The target is the bacterial addiction module toxin RelE: MLKLIVTKQFESDFKKIPLEIKKITEIFLNSLKENPFDDNLKIKKLKGLNGNYWRLKVNFHYRLIYSITKDSIILHRIRHRKDIYRDF

The starting binder is a nanobody, numbered sequentially along its chain: QVQLQESGGGLVQAGGSLRLSCAASGTDYTIPLMGWYRQAPGKERELVAGINLFGSTKYADSVKGRFTISRDNAKNTVYLQMNSLKPEDTAVYYCAVKYDSDPRRLAEADYWGQGTQVTVSS

Predicted complex (target, then binder):
């Protein structure tokens, strides 16, 4: 079972998002931990970054950036799609 | 390593209230799952309440409506507001944390506190 690691940046972003998005994100993260390659997850690998970084589409407006290690899923950001890559 | 500091236990009369706190330190990360277990003499340790970073909770049936779990994600601190206390709530209460999001899985916690005694007199 992969460990869930939550960065301070993710927690700070998380405080700012609507409750509805928090609930949807919880569901997708549970699915991701069970099967990181689930066909129902709208994920893609991010190019040009040093590391195993991925993006999850939470809904039309919101995106989540995470990375995967041997034993962990690390949550980095959750923001509106217009801001998700700002200063990343 | 994560260190847990519990506070707020003590002696209270039946019908009274207590508020437990537990602060996690020794990590730069937000703890995704925090909660409370209790163990009374001669009984097995049981889950009292758990809460994840999303606000999803689980309560033991015996405490529903009387106890409220909450947390401050930025401070890695979990709280247990215990109202309408009964003698059967007498136990050592343990803080627990896990790198998981499912409150039901807190039983196999990654870190445990040393426990705080709660005693409810008749």
């Amino acid at each position: 079972m992969l460990k869930l690691i939550v960065t301070k940046q993710f927690e700070s972003d998380f405080k700012k998002i609507p409750l509805e998005i928090k609930k949807i994100t919880e569901i997708f993260l549970n699915s991701l931990k069970e099967n990181p390659f689930d066909d129902n997850l709208k994920i893609k690998k991010l190019k040009g970054l040093n590391g195993n970084y991925w993006r999850l589409k939470v809904n039309f407006h919101y995106r989540l950036i995470y990375s995967i290690t041997k034993d962990s899923i690390i949550l980095h950001r959750i923001r509106h799609r217009k801001d998700i890559y700002r200063d990343f | 390593q994560v260190q847990l500091q519990e506070s707020g236990g003590g002696l209270v009369q039946a019908g009274g209230s207590l508020r437990l706190s537990c602060a996690a330190s020794g990590t730069d990360y937000t703890i995704p799952l925090m909660g409370w277990y209790r163990q009374a003499p001669g009984k097995e340790r049981e889950l009292v309440a758990g809460i994840n970073l999303f606000g999803s909770t689980k309560y033991a049936d015996s405490v529903k409506g009387r106890f409220t779990i909450s947390r401050d994600n930025a401070k890695n601190t979990v709280y247990l507001q215990m109202n309408s206390l009964k003698p059967e709530d007498t136990a050592v209460y343990y803080c627990a944390v896990k790198y998981d999001s499912d409150p039901r899985r807190l039983a196999e916690a990654d870190y445990w506190g040393q426990g705080t005694q709660v005693t409810v007199s008749s």

All structures and outcomes here are computed, so they describe predicted binding rather than measurements.

## N52Q and F54I

The starting nanobody is the first template, the design each mutant is built on and compared with. In its CDR2, N52 hydrogen-bonds to target E26, while F54 rests against target F14, T25, E26 and L29. Predicted binding is much weaker with N52Q and F54I, and the mutant cannot be placed reliably. Glutamine may overshoot the hydrogen bond, or isoleucine may cover too little of the helical surface.

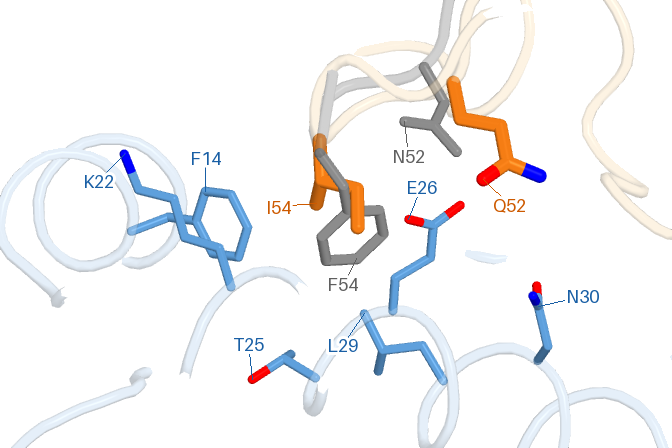
F54I and N52Q near target F14, T25, E26 and L29, with old side chains gray, new ones orange and target residues blue. Throughout, dashed lines are the polar contacts of just the one model drawn; the discussion ignores those that don't recur across predictions.

## Y29E and D100T

CDR1 Y29 lies along target I5, V6 and T7, and CDR3 D100 forms a salt bridge with target K33. Together, Y29E and D100T are expected to reduce affinity sharply. No dependable binding mode emerges, perhaps because an aromatic contact and a charge pair disappear at once.

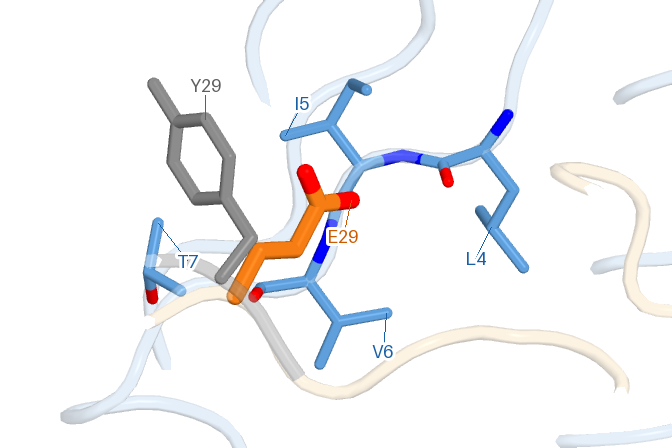
Y29E overlaid on the template's pose, beside target I5, V6 and T7.

## Y29M and D100N

Y29M keeps a hydrophobic group for the target's I5–T7 stretch, and D100N keeps the shape, without the charge, of the residue facing target K33. Predicted affinity is far lower, and the pose is uncertain. Even these milder replacements may not substitute for the ring and carboxylate, though their effects cannot be separated.

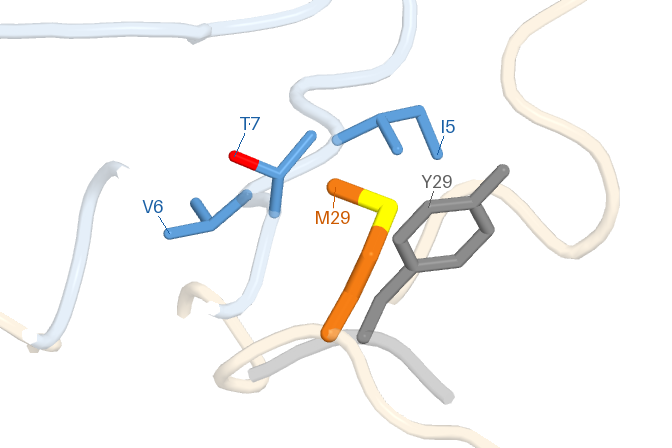
Y29M superimposed on the template's pose, near target I5, V6 and T7.

## L53F

CDR2 L53 touches target F14. The single replacement L53F is expected to enhance affinity, and this mutant becomes the template. Phenylalanine keeps F14 and also reaches target V6, F10 and E11, although binder F54 loses target T25. The ring probably buries more of this largely hydrophobic patch between strand and helix.

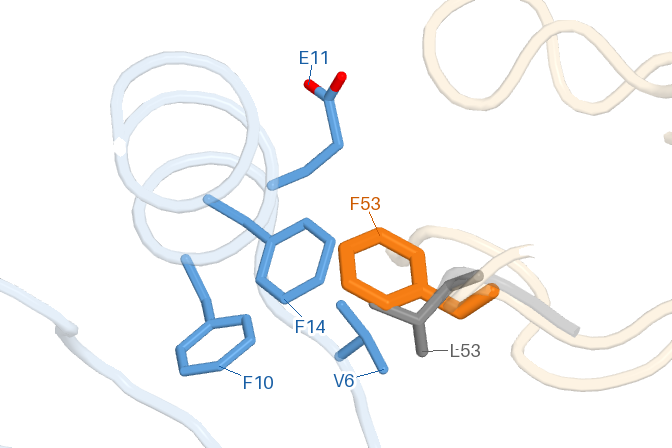
L53F among target V6, F10, E11 and F14.

## D28L and Y29K

In CDR1, D28 only grazes target K8, while Y29 covers target I5 to T7. D28L with Y29K gives much weaker predicted binding and no trustworthy pose. Losing the ring may be responsible, as may making the loop more positive near K8.

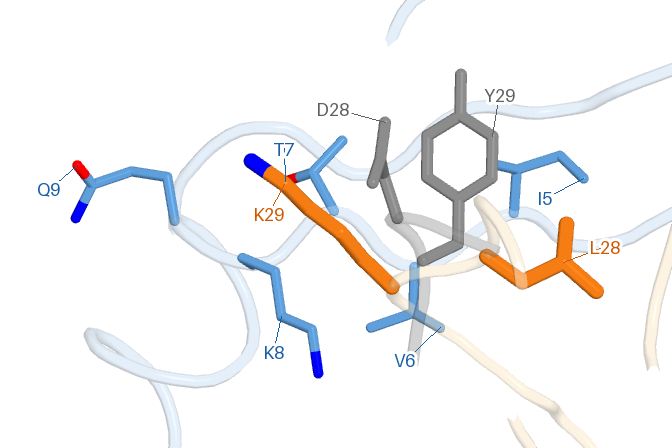
D28L and Y29K overlaid on the template's pose, along target I5 to Q9.

## F54R and D100G

Binder F54 contacts target F14, E26 and L29, and binder D100 pairs with target K33. With F54R and D100G, predicted affinity drops steeply and the complex is poorly defined. Arginine could in principle pair with E26, but probably suits the hydrophobic neighbors badly, while glycine offers K33 no side chain.

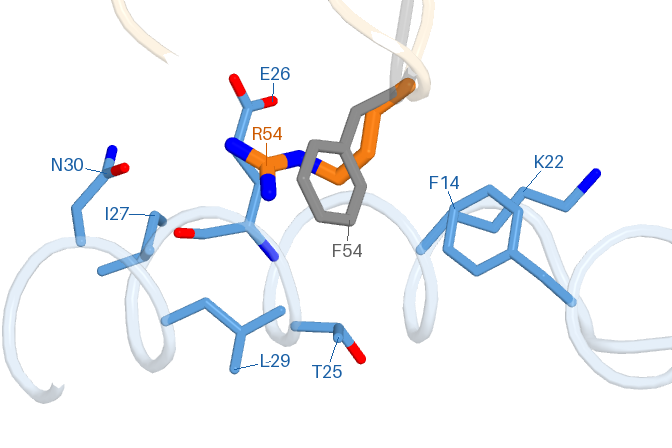
F54R superimposed on the template's pose, near target F14, E26 and L29.

## S56T and S101V

CDR2 S56 hydrogen-bonds to target E26, and CDR3 S101 to target N30. Predicted binding is stronger with S56T and S101V, so both join F53 in the template. T56 preserves the bond to E26, while V101 trades its hydrogen bond for close contact with target L4 and N30. Binder F54 also gains target K22 and T25, and binder D100 settles against K33. Added hydrophobic burial is a plausible cause, but neither replacement is tested alone.

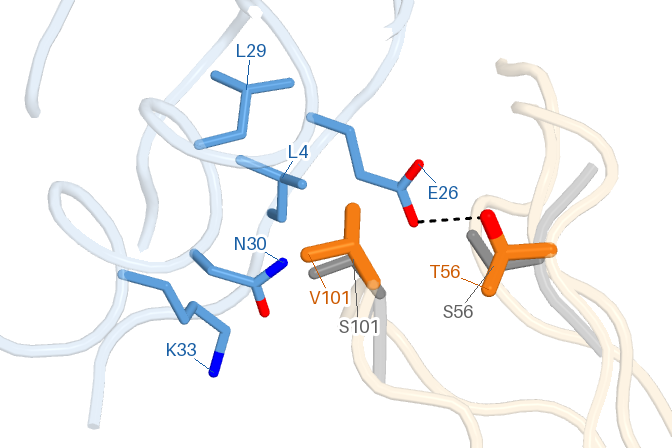
S56T and S101V with target L4, E26, L29, N30 and K33.

## Y29N and F54R

Binder Y29 lines target I5 to T7, and binder F54 now spans target F14, K22, T25, E26 and L29. Y29N plus F54R is expected to reduce affinity greatly. The mutant has no well-defined placement, which suggests that polar side chains cannot stand in for both rings.

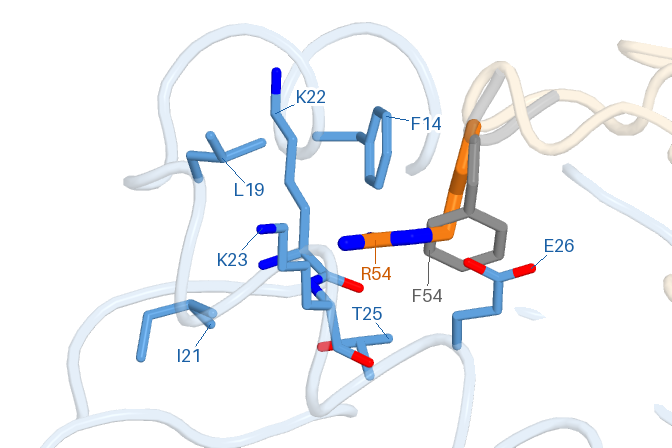
F54R overlaid on the template's pose, near target F14, K22, T25 and E26.

## Y99L and D100L

CDR3 Y99 lies against target K3, L4 and I5 and makes a backbone hydrogen bond with L4, while its neighbor D100 pairs with target K33. Predicted affinity is much lower for Y99L with D100L, and the binding mode is unresolved. Leucine cannot form the salt bridge, and at 99 it may cover the strand less well than a ring.

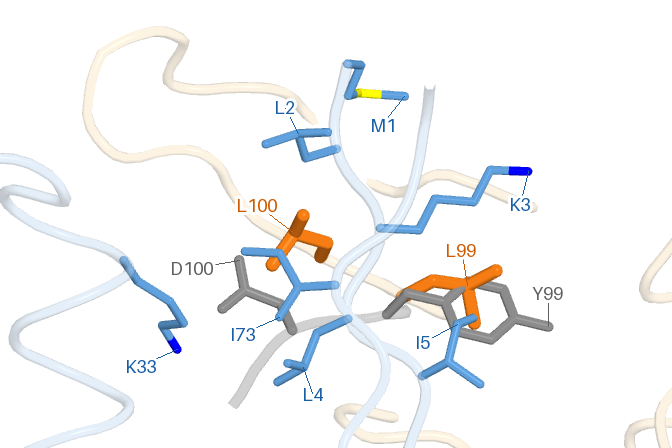
Y99L and D100L beside target K3, L4, I5 and K33.

## F53L and V101L

Binder F53 touches target V6, F10 and F14, and binder V101 touches target L4 and N30. F53L restores the original residue, and V101L lengthens a hydrophobic side chain. Predicted affinity is higher, and the template now carries L53, T56 and L101. L53 retains V6 and F14 but not F10, while L101 lies against target L4 and L29. Since phenylalanine earlier outperformed leucine at 53, the gain may come from L101 bridging two target leucines, although the pairing leaves this unproven.

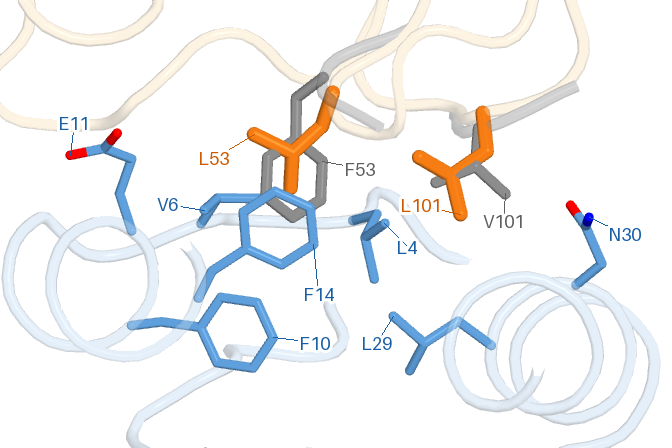
F53L and V101L with target L4, V6, F10, F14, L29 and N30.

## L53W

L53W puts a double ring where binder L53 meets target V6 and F14. Predicted binding is far weaker. Tryptophan adds contacts with target F10 and E11, and both it and binder T30 hydrogen-bond to E11. However, binder Y29 and T30 lose touch with target V6, and T30's backbone hydrogen bond to it breaks. A site that accommodates phenylalanine seems too small for tryptophan, which may push CDR1 off the target strand.

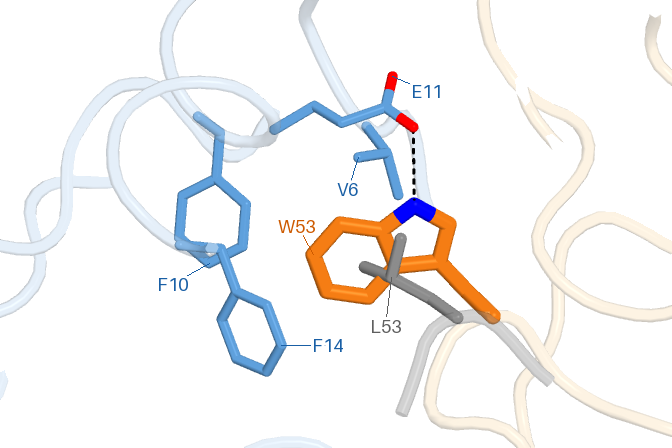
L53W among target V6, F10, E11 and F14.

## N52R

N52R replaces the binder asparagine that hydrogen-bonds to target E26 with a positively charged residue. This is expected to reduce affinity substantially, and it leaves the pose in doubt. Despite the complementary charge, arginine is probably too long for a position suited to a short hydrogen-bond donor.

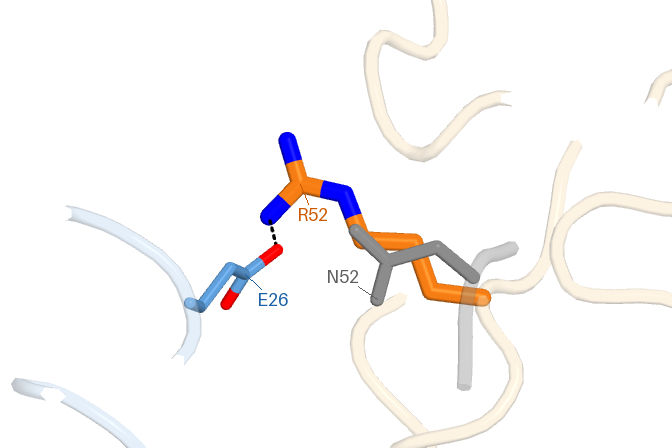
N52R next to target E26.

## Y99W

Binder Y99 rests on target K3 and I5, with its backbone bonded to target L4. With Y99W, predicted affinity is essentially unchanged, and the template keeps tyrosine. Tryptophan makes the same contacts, so either ring appears sufficient and the extra bulk brings no evident benefit.

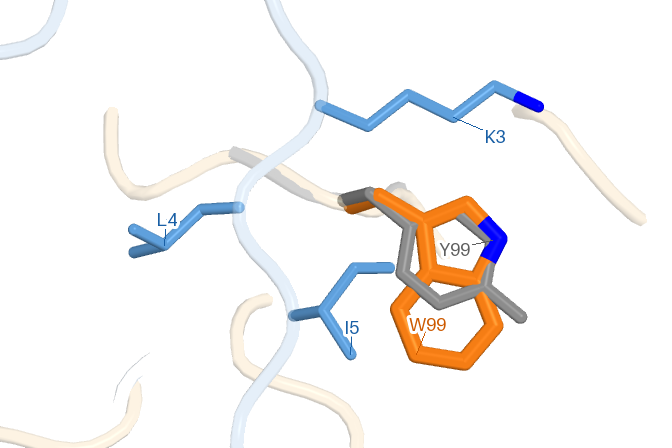
Y99W beside target K3, L4 and I5.

## Y29D and P32S

In CDR1, Y29 covers target I5, V6 and T7, whereas P32 only brushes target L4 and V6. Y29D with P32S gives far lower predicted affinity. D29 still meets I5 and V6 but loses T7, and S32 remains marginal. A small charged group probably suits this mostly nonpolar stretch poorly, and removing proline may also loosen the loop.

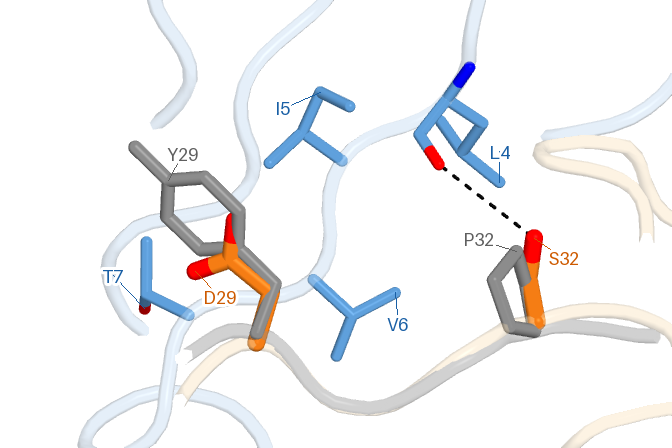
Y29D and P32S along target L4 to T7.

## D100N and L101T

Binder D100 forms its salt bridge with target K33, and binder L101 contacts target L4 and L29. D100N and L101T weaken predicted binding considerably. Both new residues hydrogen-bond to K33, and T101 also to target N30, but the leucine contacts vanish. Binder R105 loses a salt bridge with target E34, and binder F54 loses target K22. The new hydrogen bonds apparently do not repay the lost charge pairs and hydrophobic burial.

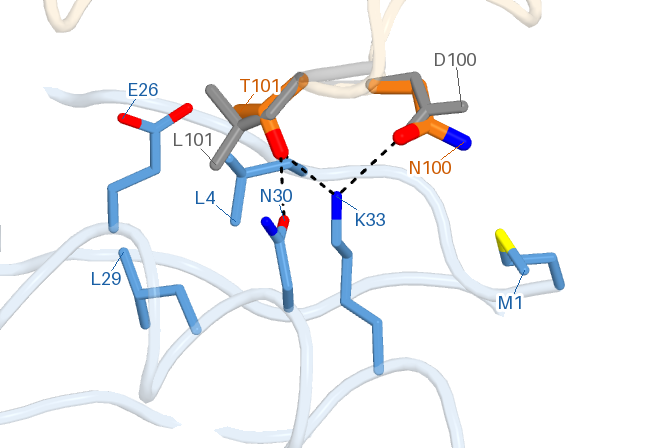
D100N and L101T near target L4, L29, N30 and K33.

## T30R and N52D

CDR1 T30 touches target V6 and E11 and bonds to V6 through the backbone, while CDR2 N52 bonds to target E26. Predicted affinity is much lower with T30R and N52D. R30 keeps the backbone bond and gains a salt bridge with E11, but sits close to the positive target K8. D52 makes no lasting contact, binder L53 loses target F14, and binder F54 loses target K22 and T25. Repulsion between D52 and E26 may displace CDR2, though R30 could share the blame.

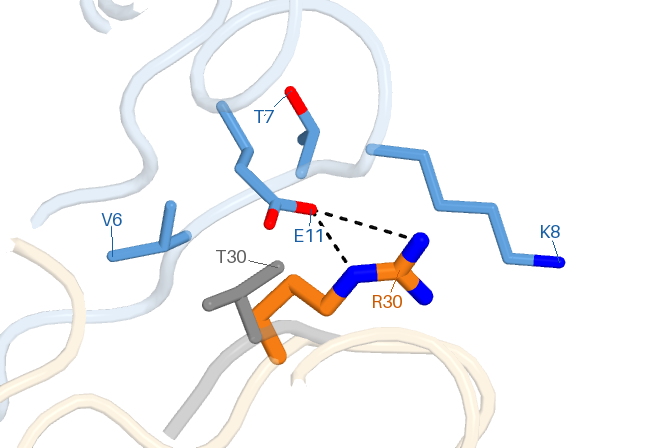
T30R with target V6, T7, K8 and E11.

## The final design and what RelE asks of a binder

The best design is the mutant made with F53L and V101L, which differs from the start only by S56T and S101L. Its interface is modelled with confidence, and its predicted binding is much stronger than the starting nanobody's.

Final sequence: QVQLQESGGGLVQAGGSLRLSCAASGTDYTIPLMGWYRQAPGKERELVAGINLFGTTKYADSVKGRFTISRDNAKNTVYLQMNSLKPEDTAVYYCAVKYDLDPRRLAEADYWGQGTQVTVSS

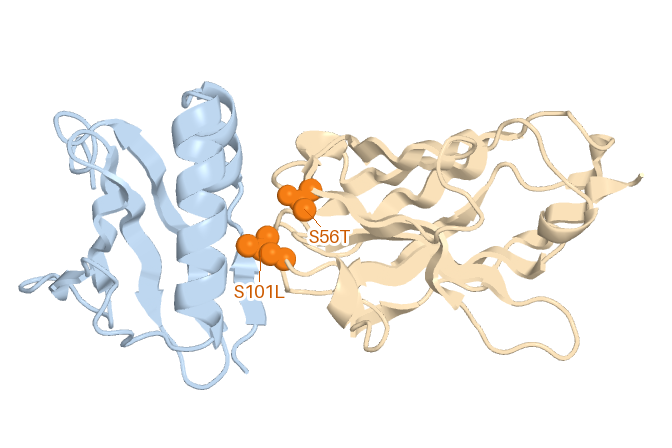
The whole final complex, with the target pale blue, the binder pale orange and side chains that differ from the start as orange spheres.

Along the target's K3–T7 stretch, the predictions favor aromatic cover from binder Y29 and from tyrosine or tryptophan at 99, with backbone hydrogen bonds from binder 30 to target V6 and from binder 99 to target L4. On the neighboring hydrophobic surface, they favor leucine or phenylalanine at binder 53 against target V6 and F14, binder F54 across target F14 and the K22–L29 helix face, and leucine at binder 101 between target L4 and L29.

The favored polar contacts are short, neutral donors at binder 52 and 56 for target E26, binder D100 for target K33, and binder R105 for target E34. The predictions argue against tryptophan at 53 and arginine at 52, each tested alone. Every mutant that replaces Y29, F54 or D100, makes 52 acidic or returns 101 to a polar residue also fares poorly, though that evidence comes only from paired replacements.